# Substitutions in a minibinder against a DUF3168 protein

The target is a protein containing DUF3168, a domain of unknown function.

Target sequence: MTVREELYNAIKRHLSDIPMIKHIDLWNHNVEFIEQETAWGRPAVFIEFAPIQWNPVVHGLEYRGAVTVNLHVVTDWTAESNVEQFQLLHRIHRVLANMEGGTFGEFDLAASATNHNHEEIVENIETYTCVGIRSLDK

Starting binder, 65 residues: SEEIREAFRAFKEFYYDMFQDFMERVLERNGGDFDLNEEEKEEFAAMSAEFAERKAYFKEAMAAS

Predicted structure:
């Protein structure tokens, strides 16, 4: 199992404990046209994997990489959602912090940013990082 | 117009920061709990009313441009 597959499954599994999240999927620029025509419910979380640079260790028997995961947390721009978004970001952090797996460890929040260019939604981008591990035996 | 779109973005950023500051104060008072007390419920209602009024203004202004 690749680190990205394990992370995707683990993130999706933990986020399912947050009932207010209506949609979870892979990031594919989902917000570019959707403000006016919506195919998915909000709040939504889209999972984006940044490129991973692998470095050999243990004489090339194992590779380690810094893994960056951007969570695009999309909410409606309304009075109630303006408060709910911060509750949601907090709950997401609580369920994901210190998550571990066979291919990764040290998963936690590294950065937060907000895209204010949308007319009807707010896009919060929560950046998580971890150490990814790849073994040639597996 | 570009002027109205910039004002709209500034309006979004202002209210984002205001609601964030409000929630940070709630979390600090309540030990990480999101339950609002009665004063905070009143403050949220006032913030929500002002937000709705200004949002309506910008929707009209953007429609006129």
């Amino acid at each position: 199992m690749t680190v990205r597959e394990e992370l995707y499954n683990a993130i999706k599994r933990h986020l399912s404990d947050i009932p207010m999240i209506k949609h979870i999927d892979l990031w594919n620029h989902n917000v570019e046209f959707i403000e006016q025509e919506t195919a998915w419910g909000r709040p939504a979380v889209f999972i984006e994997f940044a490129p991973i640079q692998w470095n050999p260790v243990v004489h090339g028997l194992e590779y380690r990489g810094a893994v960056t995961v951007n969570l695009h947390v999309v909410t409606d721009w309304t009075a109630e959602s303006n408060v709910e978004q911060f509750q949601l970001l907090h709950r997401i952090h609580r369920v994901l912090a210190n998550m571990e797996g066979g291919t990764f460890g040290e998963f936690d929040l590294a950065a937060s940013a907000t895209n204010h260019n949308h007319e009807e939604i707010v896009e919060n981008i929560e950046t998580y990082t971890c150490v990814g591990i790849r073994s040639l035996d597996k | 117009s570009e002027e109205i779109r910039e004002a709209f973005r500034a309006f979004k950023e202002f209210y984002y920061d205001m609601f964030q500051d409000f929630m940070e104060r709630v979390l600090e008072r309540n030990g990480g709990d999101f339950d609002l007390n009665e004063e905070e419920k009143e403050e949220f209602a006032a913030m929500s009313a002002e937000f709705a009024e200004r949002k309506a203004y910008f929707k009209e202004a953007m429609a006129a441009s």

The target site comprises a loop bearing Trp77, a helical stretch from Glu80 to His90, and the strands and loop from Thr114 to Asn124. The binder meets it with two helices and their connecting loop. Below, residues numbered 77 or higher are the target's, and all others the binder's. All structures and binding effects described here are predicted by computation rather than measured. Each variant is made from, and compared with, the incumbent, the best design so far.

## Tyrosine 16 to arginine

Tyr16, in the first helix, lies against Gln85, Phe86, His116 and Val122 and hydrogen-bonds to Thr114 and Asn124. Incorporating arginine is predicted to reduce affinity. No reliable bound structure emerges; a flexible, charged side chain probably suits this partly nonpolar pocket poorly.

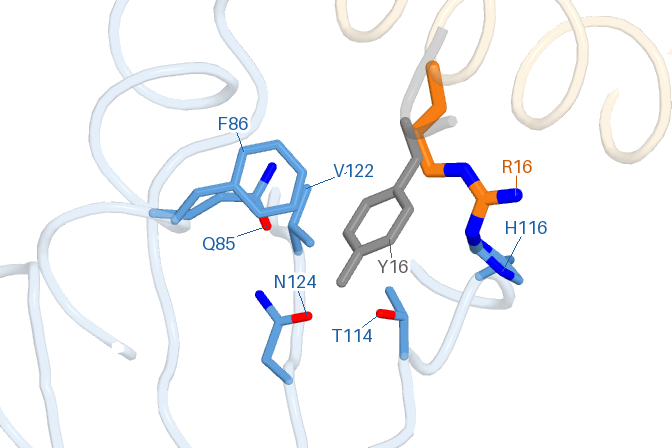
Tyrosine 16 (gray, old) to arginine (orange, new), with target residues in blue, including Phe86, Thr114 and Asn124. In every panel, a dashed line is a polar contact in that particular model; the text goes by what most predictions agree on, which may be fewer bonds.

## Glutamine 20 to lysine and phenylalanine 51 to leucine

Gln20, in the first helix, touches Phe86, while Phe51, in the second, rests on Trp77, Thr78 and Ala79. Judged against the incumbent, lysine and leucine together confer diminished predicted binding. The complex is too uncertain to interpret, and neither substitution can be blamed alone.

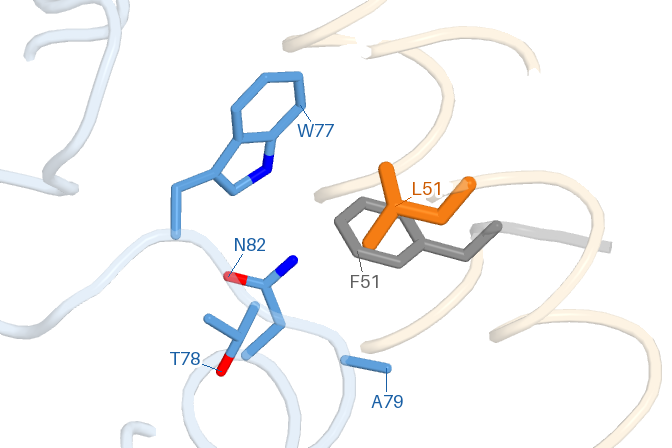
Phenylalanine 51 to leucine, beside target Trp77, Thr78, Ala79 and Asn82.

## Lysine 12 to tyrosine

Lys12, in the first helix, lies along Trp77 and hydrogen-bonds to the backbone of His118 and Ile121. Carrying tyrosine here, the binder is expected to attach less firmly. Its placement is uncertain, but a hydroxyl probably cannot replace an ammonium group that bridges backbone carbonyls.

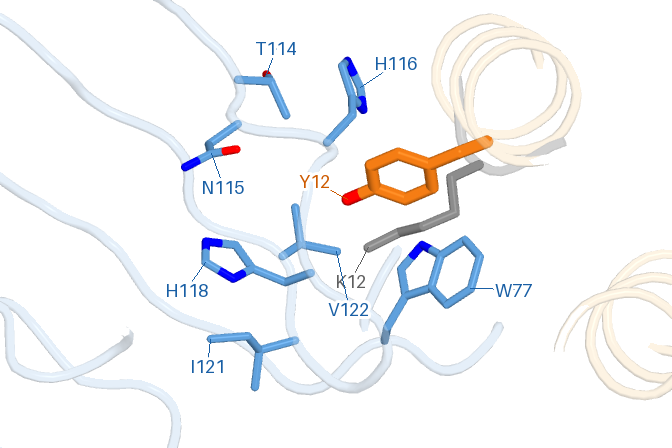
Lysine 12 to tyrosine, near target Trp77, His118 and Ile121.

## Phenylalanine 11 to tyrosine, tyrosine 16 to valine and phenylalanine 19 to serine

Along the first helix, Phe11 contacts Trp77, Tyr16 occupies its pocket, and Phe19 covers Asn82 and Val83. Incorporating all three substitutions lowers predicted affinity. No dependable arrangement is found; lost aromatic bulk is a plausible cause.

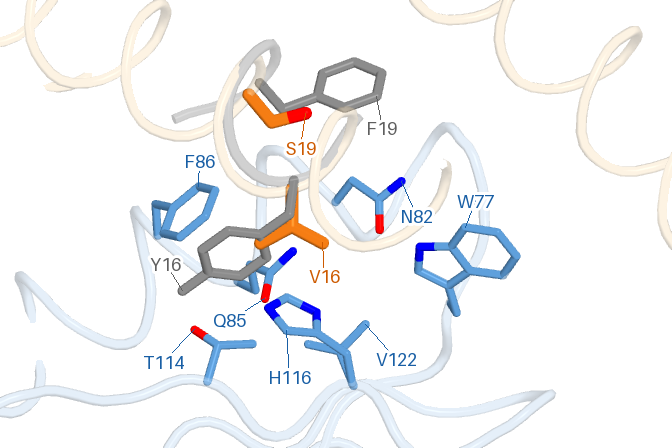
Tyrosine 16 to valine and phenylalanine 19 to serine, near target Asn82, Phe86 and Thr114.

## Glutamate 13 to serine

Glu13, in the first helix, leans on His116. Against the incumbent, serine confers essentially no change in predicted binding and is not retained. It still touches His116, suggesting that the charge is dispensable, although Arg9 loses its hydrogen bond to Asn117 and Met23 leaves Val83.

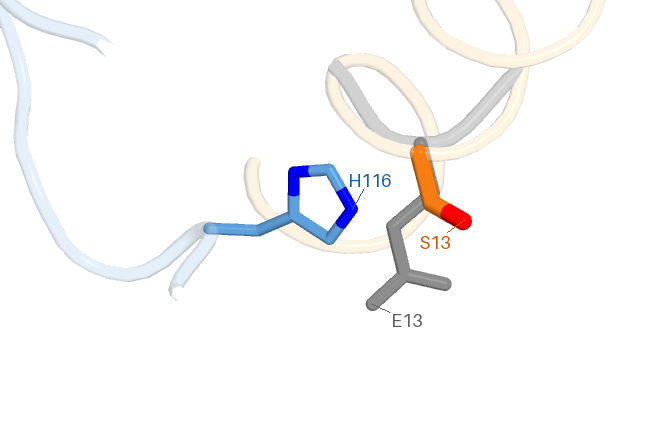
Glutamate 13 to serine, beside target His116.

## Arginine 9 to tyrosine, glutamine 20 to phenylalanine and phenylalanine 34 to tyrosine

Arg9 hydrogen-bonds to Asn117, Gln20 touches Phe86, and the loop residue Phe34 meets Phe86, Gln87 and His90. With these substitutions, the binder is modelled to attach about as firmly, and the incumbent stands. Tyr9 lies against Asn117 and His118, and Phe20 against Phe86. Tyr34 leaves His90 but hydrogen-bonds to the Phe86 backbone, so gains and losses may cancel.

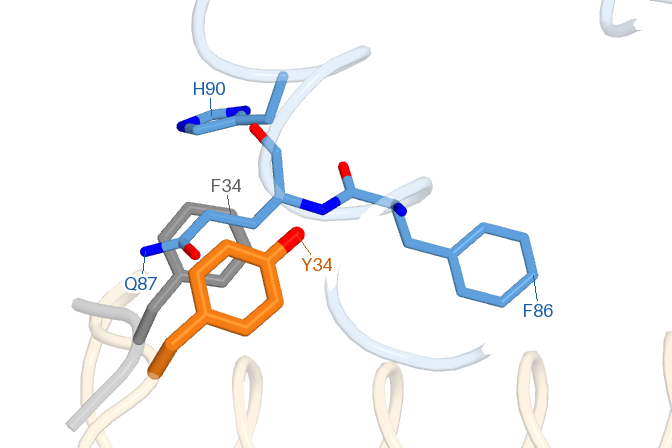
Phenylalanine 34 to tyrosine, beside target Phe86, Gln87 and His90.

## Phenylalanine 8 to lysine, glutamine 20 to valine and phenylalanine 51 to serine

Phe8, in the first helix, contacts Trp77 and Glu119, Gln20 meets Phe86, and Phe51 covers the Trp77 loop. Incorporating this combination is predicted to reduce affinity. The binder cannot be placed reliably, perhaps because two rings are removed from around Trp77.

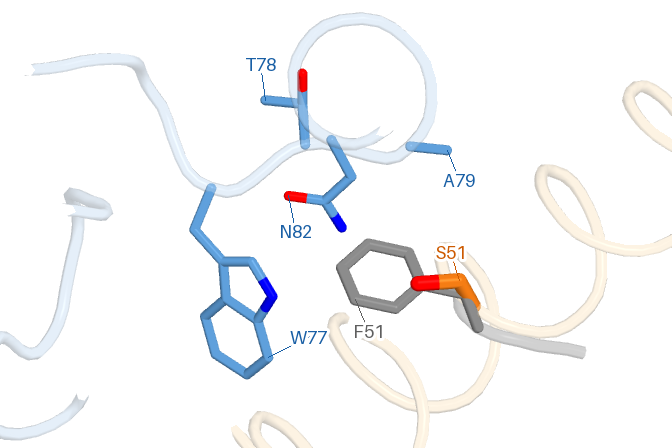
Phenylalanine 51 to serine, beside target Trp77, Thr78, Ala79 and Asn82.

## Phenylalanine 8 to arginine and phenylalanine 11 to methionine

Both phenylalanines touch Trp77, and Phe8 also meets Glu119. Judged against the incumbent, still the starting design, the pair confers improved predicted binding and is carried forward. Arg8 forms a salt bridge with Glu119, while Met11 preserves contact with Trp77. Charge complementarity is a likely contributor, though neither substitution is tested alone.

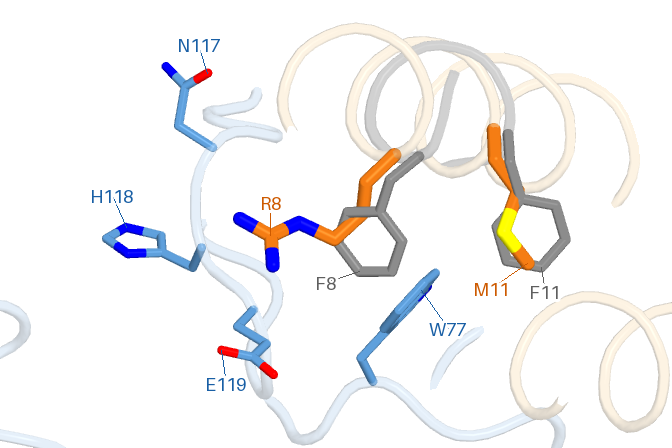
Phenylalanine 8 to arginine and phenylalanine 11 to methionine, near target Trp77 and Glu119.

## Lysine 12 to tyrosine and phenylalanine 44 to leucine

Lys12 now touches Trp77 and His116 while keeping its backbone bonds; Phe44, in the second helix, contacts Ala79 and Val83. Carrying both substitutions, the binder is expected to attach with similar firmness, and the pair is not adopted. Tyr12 bonds to the Glu119 backbone instead of His118 and Ile121, and Leu44 retains only Val83. Tyr16 and Phe19 gain contact with Trp77 as Met11 loses it, possibly an even exchange.

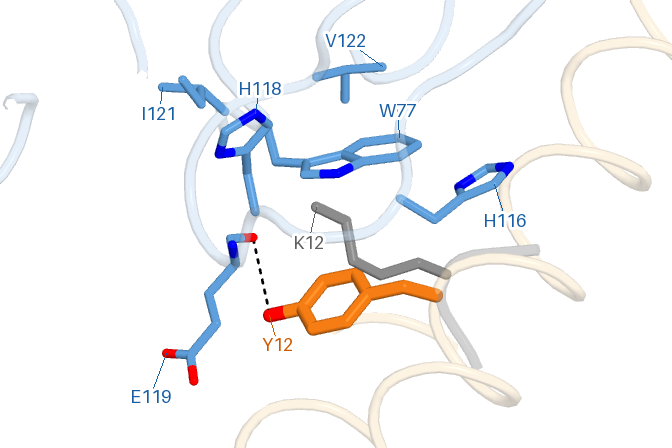
Lysine 12 to tyrosine, near target Trp77, His118, Glu119 and Ile121.

## Lysine 55 to methionine

Lys55, in the second helix, rests on Trp77 and hydrogen-bonds to its backbone. Incorporating methionine is predicted to reduce affinity sharply. No trustworthy complex results. Methionine has similar length but cannot donate that hydrogen bond, which suggests that the amino group matters.

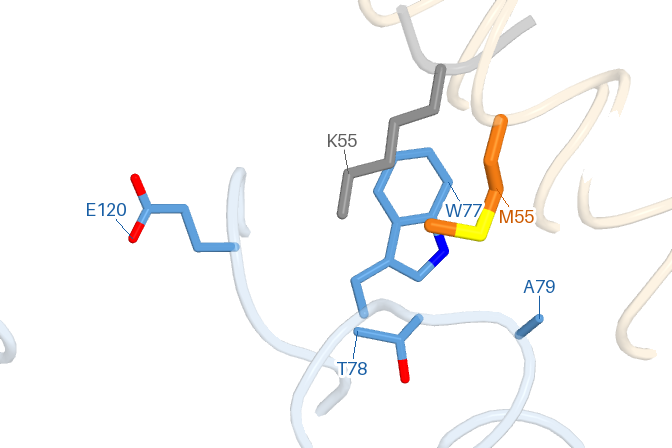
Lysine 55 to methionine, near target Trp77, Thr78, Ala79 and Glu120.

## Phenylalanine 44 to leucine

Phe44, which touches Ala79 and Val83, is now replaced alone. Relative to the incumbent, leucine confers improved computed binding and is kept. It contacts only Val83, but Arg8 gains a bond to the Glu119 backbone and a salt bridge with Glu120, and Phe51 reaches Asn82. The smaller side chain may let the binder seat better, a benefit that Tyr12 apparently offsets in the earlier pair.

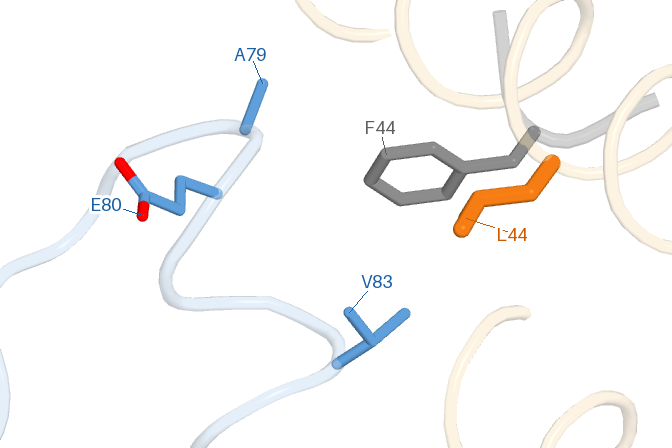
Phenylalanine 44 to leucine, beside target Ala79, Glu80 and Val83.

## Tyrosine 16 to phenylalanine and leucine 27 to histidine

Tyr16 hydrogen-bonds to Thr114 and Asn124, whereas Leu27, in the same helix, only grazes His90. With both replaced, the binder is predicted to attach far less firmly. Phe16 occupies the pocket without those bonds, His27 remains peripheral, and Arg8 loses its newly gained interactions. The missing hydroxyl is the likelier cause, though it is not isolated.

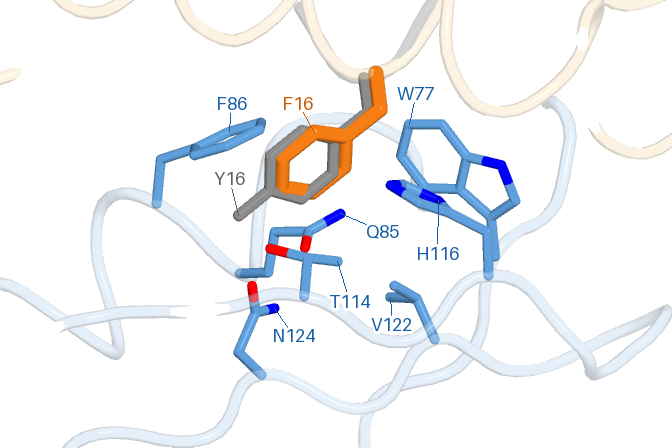
Tyrosine 16 to phenylalanine, near target Phe86, Thr114, His116 and Asn124.

## Phenylalanine 34 to glutamine

In the incumbent, Phe34 lies against Gln87 and His90. Incorporating glutamine greatly reduces predicted affinity. Gln34 keeps both neighbours and even bonds to the Gln87 backbone, while Phe51 leaves Thr78 and Lys55 loses a salt bridge with Glu120. New polar contacts seemingly cannot compensate for the aromatic ring.

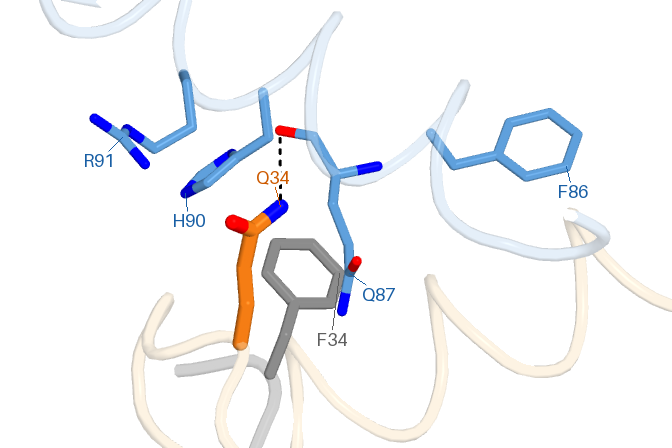
Phenylalanine 34 to glutamine, beside target Phe86, Gln87, His90 and Arg91.

## Glutamate 13 to phenylalanine and serine 48 to aspartate

Glu13 touches His116, and Ser48, in the second helix, brushes Ala79. Against the incumbent, the pair confers much diminished predicted binding. The bound geometry is unresolved; added bulk at 13 or a partly buried charge at 48 could be responsible.

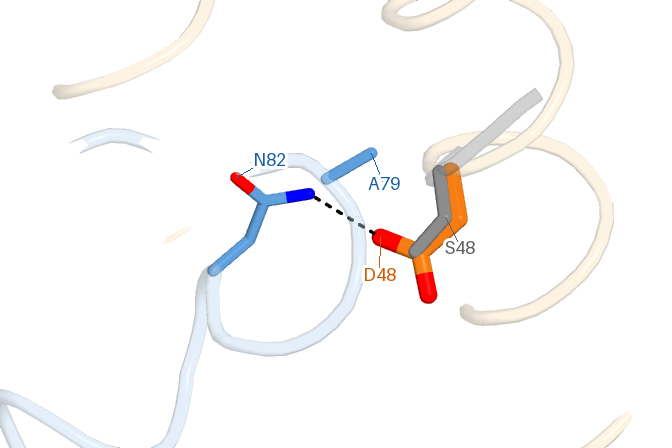
Serine 48 to aspartate, beside target Ala79 and Asn82.

## Leucine 44 to arginine, alanine 52 to glutamate and arginine 54 to alanine

In the second helix, Leu44 touches Val83, while Ala52 and Arg54 make no lasting target contact. Carrying all three substitutions, the binder is expected to attach more firmly and becomes the incumbent. Arg44 still meets Val83, presumably through its aliphatic portion, Glu52 reaches Ala79, and Ala54 stays off the interface. These modest differences do not clearly explain the gain.

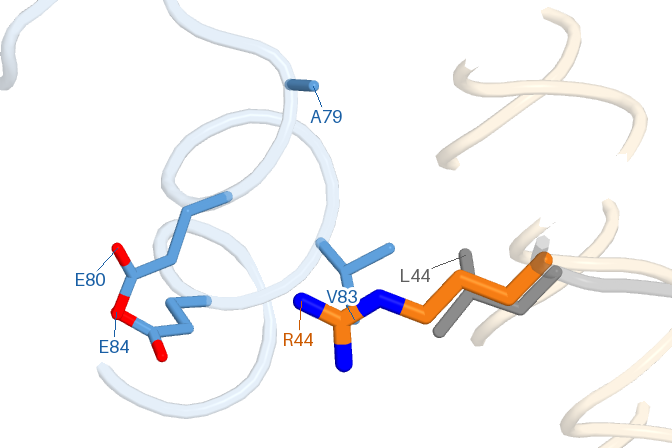
Leucine 44 to arginine, near target Ala79, Glu80, Val83 and Glu84.

## Lysine 12 to methionine, tyrosine 16 to serine and phenylalanine 51 to isoleucine

Lys12 bonds to the His118 and Ile121 backbone, Tyr16 fills its pocket, and Phe51 covers the Trp77 loop and Asn82. Incorporating these substitutions is predicted to reduce affinity severely. No credible complex is obtained, plausibly because hydrogen bonds and aromatic packing are removed together.

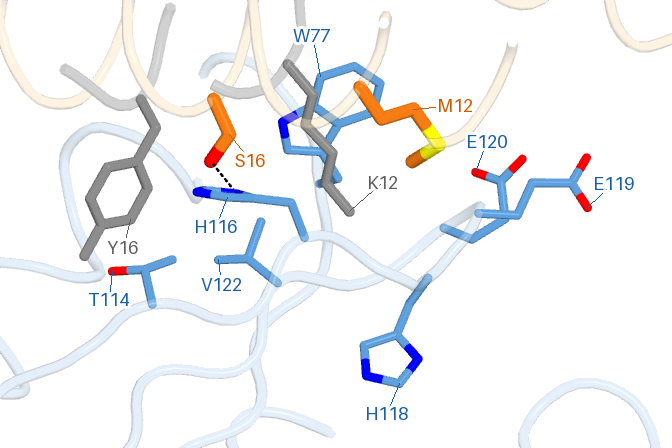
Tyrosine 16 to serine and lysine 12 to methionine, near target Trp77, Thr114, His116 and His118.

## The final design and what the predictions favor

The best design carries Arg8, Met11, Arg44, Glu52 and Ala54. Its interface is confidently modelled, and its predicted binding is far better than that of the start.

Final sequence: SEEIREARRAMKEFYYDMFQDFMERVLERNGGDFDLNEEEKEERAAMSAEFEEAKAYFKEAMAAS

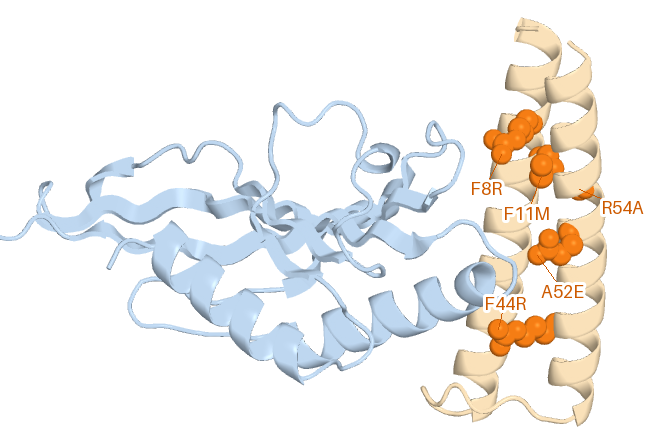
The final complex, with the target pale blue, the binder pale orange and side chains differing from the start as orange spheres.

The predictions favor tyrosine at binder position 16, with its ring against Phe86 and His116 and its hydroxyl bonded to Thr114 and Asn124. They favor lysines at 12 and 55, which lie against Trp77 and donate hydrogen bonds to the target backbone, and an aromatic ring at 34 beside Gln87. Phe19, Met23 and Phe51 supply further nonpolar packing, although none is tested alone.

Around this core, the preferred combination places arginine at 8, facing Glu119 and Glu120, with methionine at 11 on Trp77. Against Val83, position 44 fares better with leucine than phenylalanine, and better again with arginine accompanied by Glu52 and Ala54. Position 13 accepts serine. The predictions disfavor replacing Tyr16, removing the amino group at 12 or 55, and trading the ring at 34 for glutamine. Combinations that shrink Phe51, or pair Phe13 with Asp48, also fare poorly.